# Minibinder variants against a Pseudoalteromonas luteoviolacea phosphatase-domain protein

The binder covers one face of a target helix bearing lysines, threonines and alanine, along with a neighboring strand and loops. The target is a tyrosine specific protein phosphatases domain-containing protein from Pseudoalteromonas luteoviolacea, possibly a single domain of it.

Target sequence: MTLHNLKESDLPFCFFQVINEKLIVGGQPTEQDLMVLKSHGVMRVVNCIPDYEQKWNEQAIVSQLGMEYLSIGFDRISGITIANAKTLIATLKTCSDQPTFLHCLTGNRIGILIAVYHYFLLRKPEKDAMSEGVFWGMRDKAAFMNIVEESIQ

Starting binder, 89 residues: MSKEVSVSNEKYSLSAKLDGNKISLSMKEKSGFSFTLSMDVTAEEAEEDKEFLSLGFAILAKGNGADEDEVAKIEKDLFDILAEALKNA

All structures and binding outcomes here are computed predictions, not measurements. Each design edits the best binder so far, called the reference.

## Design 1

Asparagine goes in place of Gly56, which grazes target Ala90, Thr91 and Thr94 from the binder's first helix. The change is predicted to hurt binding. No reliable pose emerges, probably because the helices leave little room for a side chain.

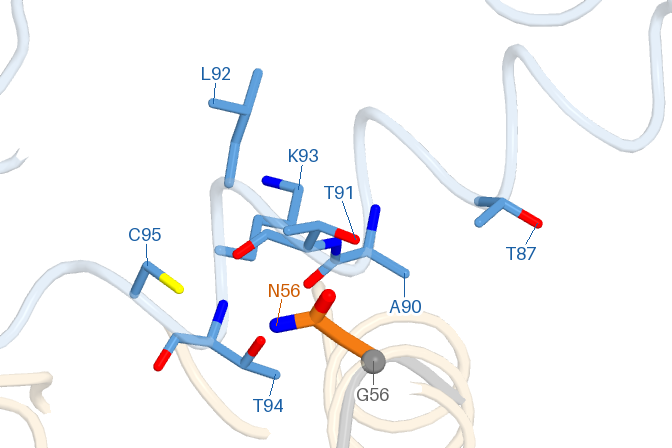
Asparagine (orange) in place of Gly56 (gray), overlaid on the earlier pose, with target Ala90, Thr91 and Thr94 (blue). Only one of the repeated predictions is pictured each time, with dashes for its possible hydrogen bonds; the text follows the consensus of the predictions, so the two can differ.

## Design 2

Isoleucine goes in place of Phe52, a first-helix residue resting against target Lys86, Ile89, Ala90 and Lys93. In predicted binding, this makes the binder inferior to the reference. Its placement becomes uncertain; a side chain branched near the backbone may fit this helical site poorly.

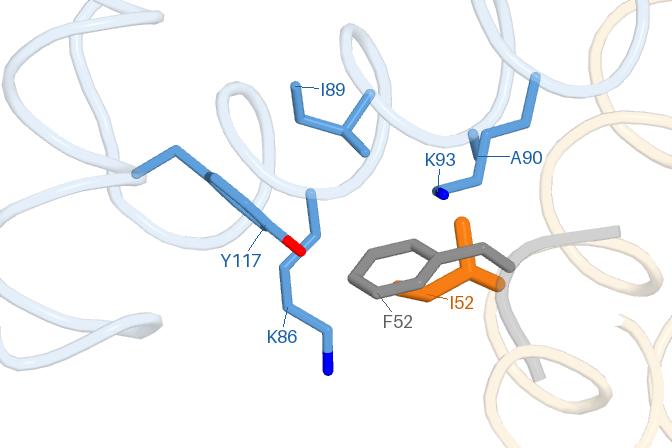
Isoleucine in place of Phe52, with target Lys86, Ile89, Ala90 and Lys93.

## Design 3

The edit is lysine in place of Asp49, whose carboxylate on the first helix forms a salt bridge with target Lys93. Judged against the reference, it confers diminished predicted binding. No dependable complex results, plausibly because repulsion replaces attraction.

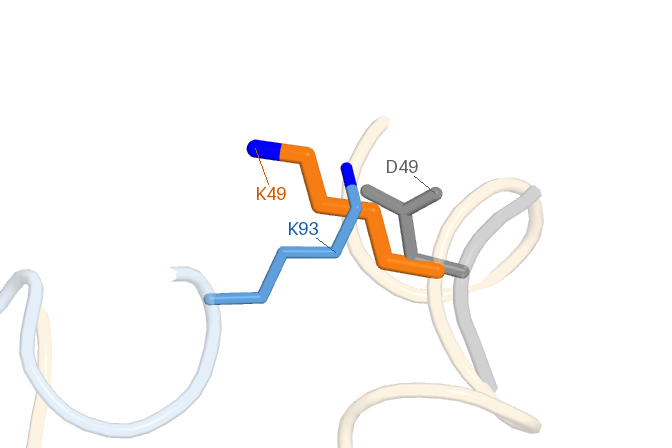
Lysine in place of Asp49, overlaid on the earlier pose, with target Lys93.

## Design 4

Glutamine goes in place of Leu60, which meets target Leu70 and Thr91 from the first helix. The change is predicted to help binding greatly and is carried forward. Glutamine still touches target Leu70 and hydrogen bonds to the side chain and backbone of target Thr94. Its amide likely satisfies polar groups that leucine cannot.

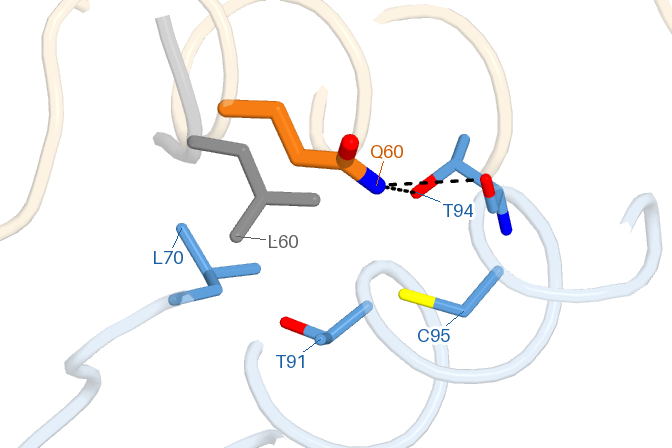
Glutamine in place of Leu60, with target Leu70, Thr91 and Thr94.

## Design 5

On the fourth strand, lysine goes in place of Leu37, which leans on target Thr94. The modelled binding is inferior to that of the reference. Lysine pairs with target Asp97 but approaches the target's positive Arg44. Binder Asn64 gains a hydrogen bond to the backbone of target Ser71, while binder Ile59 leaves target Thr87. Repulsion and lost packing may outweigh the gains.

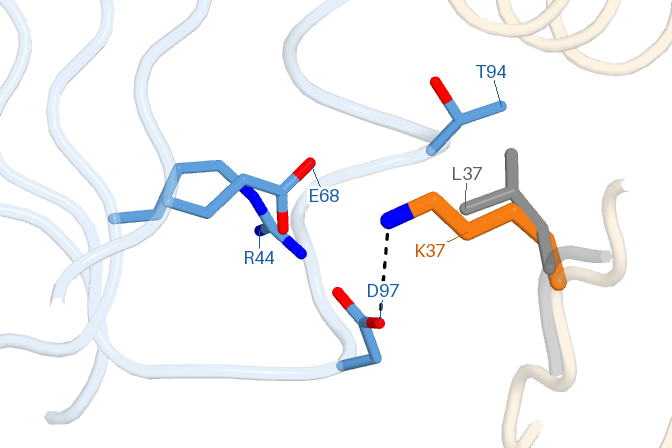
Lysine in place of Leu37, with target Arg44, Thr94 and Asp97.

## Design 6

Lysine goes in place of Ser38, a fourth-strand residue skimming target Asp97, and leucine in place of Phe52, which covers target Lys86, Ile89, Ala90 and Lys93. Against the reference, the pair confers improved predicted binding, and both edits stay.

Lys38 hardly engages the target, while Leu52 keeps the ring's partners except Ile89. Binder Leu55 and Phe57 gain packing against target Lys86 and Thr94, respectively. Binder Leu37 loses its packing against target Thr94, binder Gln60 its bond to that residue's backbone, and binder Ile59 its contact with target Ile72. The interface may settle more comfortably, but neither edit can be credited alone.

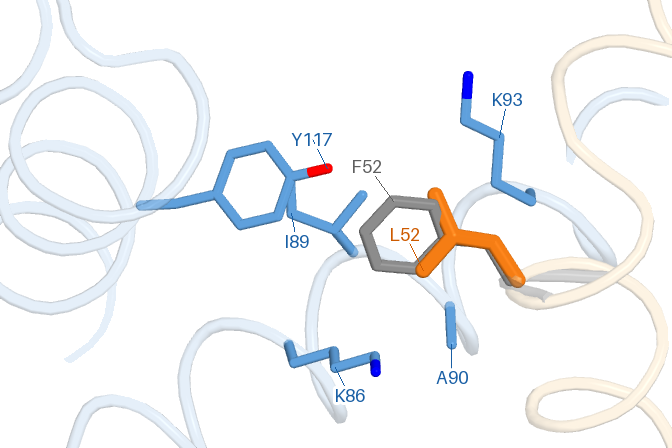
Leucine in place of Phe52, with target Lys86, Ile89, Ala90 and Lys93.

## Design 7

Histidine goes in place of Gln60, which hydrogen bonds to target Thr94. The change is predicted to hurt binding severely. The pose is unreliable, suggesting that a rigid ring cannot reproduce the amide's reach and geometry.

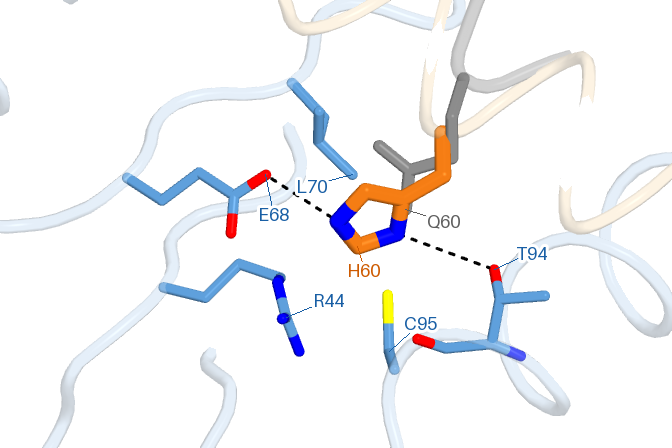
Histidine in place of Gln60, with target Leu70 and Thr94.

## Design 8

The edit is alanine in place of Asp49, the salt-bridge partner of target Lys93. It is expected to leave the binder inferior to the reference. Alanine scarcely reaches that lysine. Together with design 3, this suggests that the negative charge itself is useful.

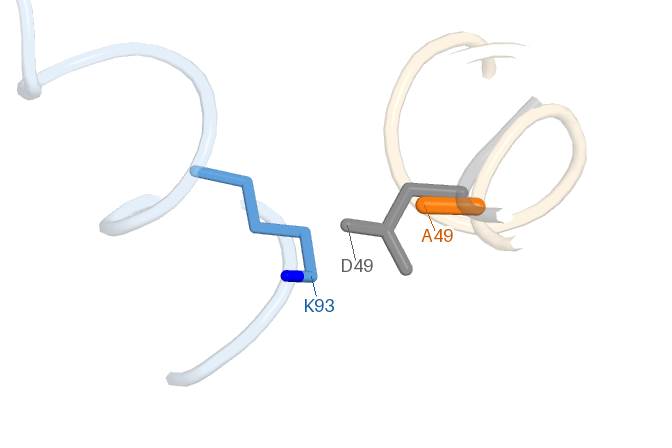
Alanine in place of Asp49, with target Lys93.

## Design 9

Phenylalanine goes in place of Leu52, which contacts target Lys86, Ala90 and Lys93, and arginine in place of Gly56, close to target Ala90, Thr91 and Thr94. Relative to the reference, they confer sharply diminished predicted binding. No credible pose appears. Since earlier references accommodate phenylalanine, crowding by arginine is the likelier cause.

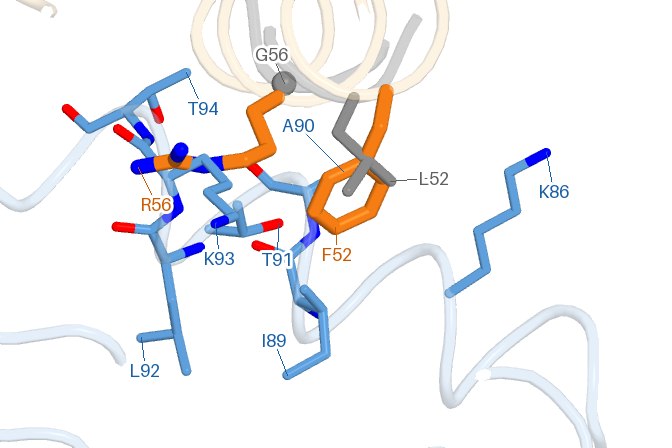
Phenylalanine in place of Leu52 and arginine in place of Gly56, overlaid on the earlier pose, with target Lys86, Ala90 and Thr94.

## Design 10

Lysine again goes in place of Leu37, which now only brushes target Thr94. The change is predicted to be roughly neutral for binding and is not kept. Lysine lies against target Thr94, hydrogen bonds to its backbone and pairs with target Asp97, still near target Arg44. The threonine contacts, absent in design 5, may offset the repulsion.

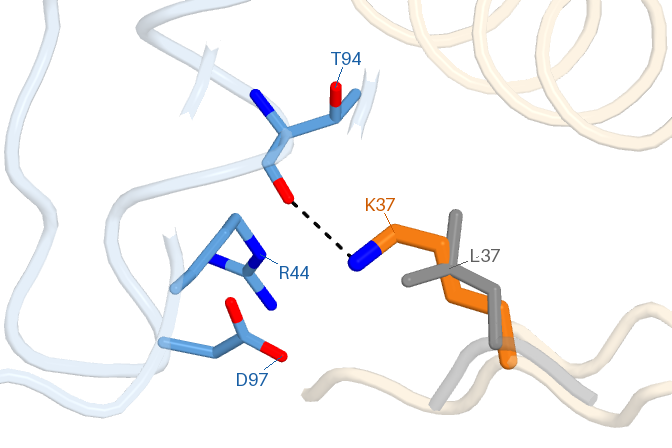
Lysine in place of Leu37, with target Arg44, Thr94 and Asp97.

## Design 11

Valine goes in place of Gly56, which lightly touches target Ala90, Thr91 and Thr94. In computed binding, this makes the binder far inferior to the reference. Its position is unresolved; even a modest hydrophobic side chain seems too large here.

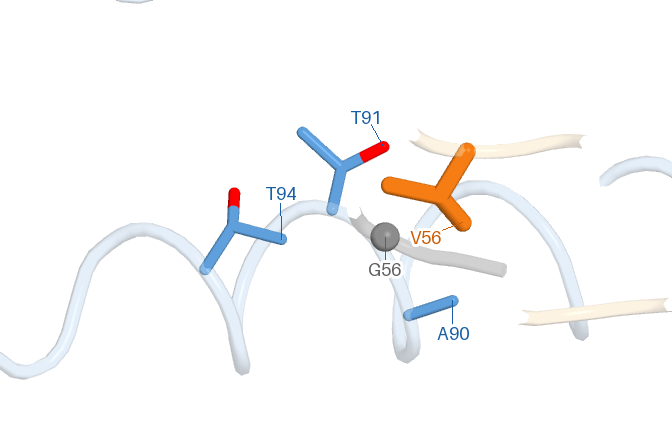
Valine in place of Gly56, with target Ala90, Thr91 and Thr94.

## Design 12

Glutamine goes in place of Ile59, a first-helix residue sitting against target Thr87. Compared with the reference, it confers greatly diminished predicted binding. No trustworthy arrangement emerges, perhaps because this spot needs a nonpolar surface, unlike neighboring binder position 60.

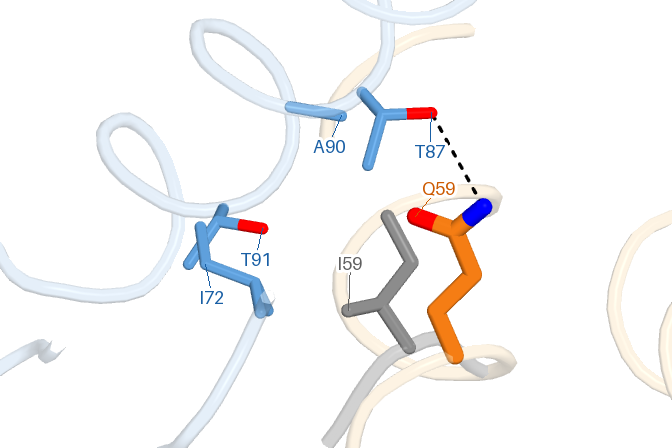
Glutamine in place of Ile59, with target Ile72, Thr87 and Thr91.

## Design 13

Asparagine goes in place of Gly56 on the updated reference, where glycine still skims target Ala90, Thr91 and Thr94. The change is predicted to hurt binding badly. The pose is again uncertain, so the intervening edits apparently open no extra room.

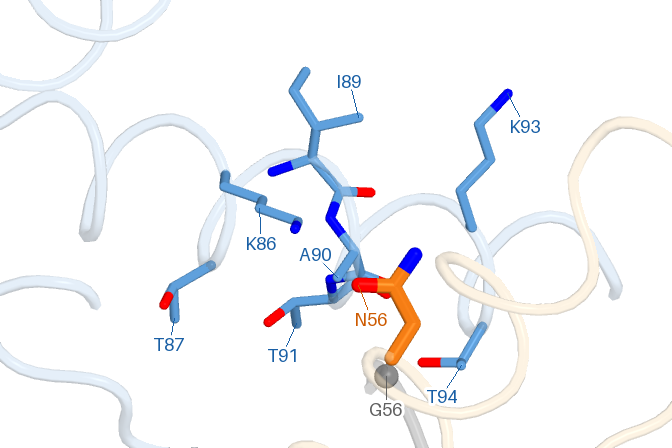
Asparagine in place of Gly56, overlaid on the earlier pose, with target Ala90, Thr91 and Thr94.

## Design 14

Tyrosine goes in place of Leu52, which lies against target Lys86, Ala90 and Lys93, and leucine in place of Gly56, beside target Ala90, Thr91 and Thr94. Together they make the binder far inferior to the reference in predicted binding. No convincing complex forms. Bulk at position 56 could explain this, though tyrosine's share is unknown.

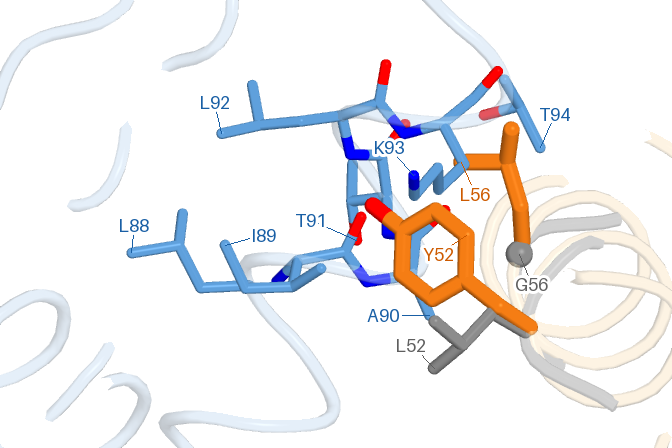
Tyrosine in place of Leu52 and leucine in place of Gly56, overlaid on the earlier pose, with target Ala90, Lys93 and Thr94.

## Design 15

Aspartate goes in place of Met39, which reaches from the fourth strand to target Thr94. Judged against the reference, it confers much diminished modelled binding. Aspartate holds no consistent target contact and is probably too short and polar to replace methionine's packing.

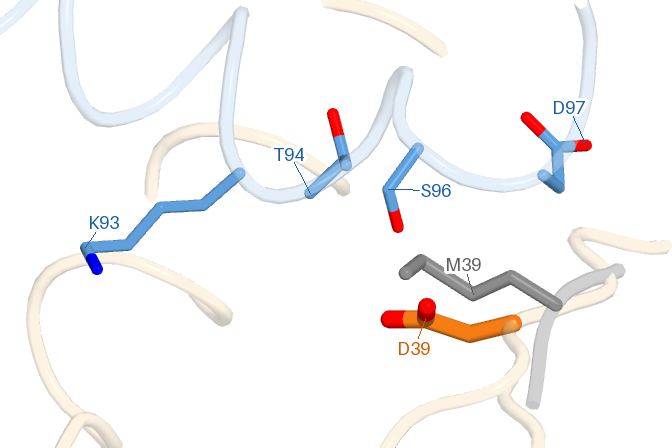
Aspartate in place of Met39, with target Lys93, Thr94 and Asp97.

## Design 16

Isoleucine goes in place of Glu70, on the binder's second helix and without lasting target contact. The change is predicted to help binding and is carried forward. Isoleucine also stays off the target. Elsewhere, binder Asp40 gains a salt bridge with target Lys22 and a hydrogen bond from its own backbone to target Ser96. Binder Leu37 returns to target Thr94 as binder Phe57 leaves it. The effect may be indirect; the contacts do not show how it arises.

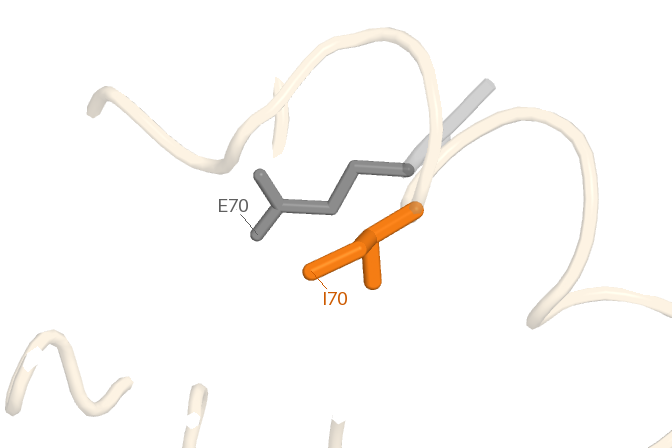
Isoleucine in place of Glu70, with no target residue near enough to draw.

## Design 17

Arginine goes in place of Leu53, a first-helix residue lying along target Lys93. The edit is expected to make binding far inferior to that of the reference. Arginine keeps that contact and hydrogen bonds to the lysine's backbone, but brings like charges together. Binder Asp40 also loses its links to target Lys22 and Ser96. These costs likely exceed the gain.

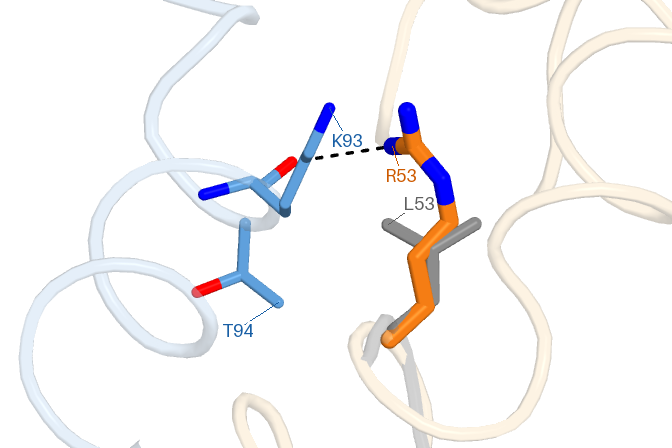
Arginine in place of Leu53, with target Lys93 and Thr94.

## What the predictions favor

Design 16 is the best overall, with far better predicted binding than the start and a confidently modelled interface. It carries lysine in place of Ser38, leucine in place of Phe52, glutamine in place of Leu60 and isoleucine in place of Glu70.

Final binder: MSKEVSVSNEKYSLSAKLDGNKISLSMKEKSGFSFTLKMDVTAEEAEEDKELLSLGFAIQAKGNGADEDIVAKIEKDLFDILAEALKNA

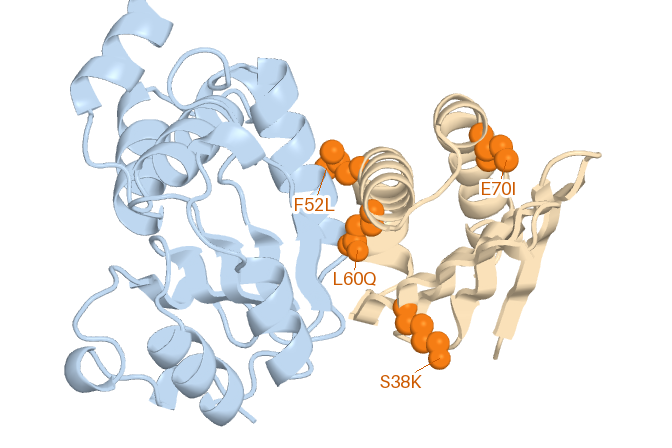
The final complex, with the target pale blue, the binder pale orange and side chains that differ from the start as orange spheres.

The predictions favor a binder helix lying close to the target helix, with glycine at position 56 and glutamine at 60 to hydrogen bond with target Thr94. Around them they favor nonpolar packing: binder Met39 on target Thr94, binder Leu53 on target Lys93, binder Ile59 on target Thr87, and binder Leu52 across target Lys86, Ala90 and Lys93. Binder position 37 tolerates lysine only in some settings.

Acidic binder residues complement the target's lysines: Asp49 pairs with Lys93, Glu51 with Lys86 and Asp40 with Lys22, although only Asp49 is tested by edits. On the binder, the predictions disfavor added bulk at 56, positive charge at 49 or 53, aspartate at 39, isoleucine at 52, glutamine at 59 and histidine at 60.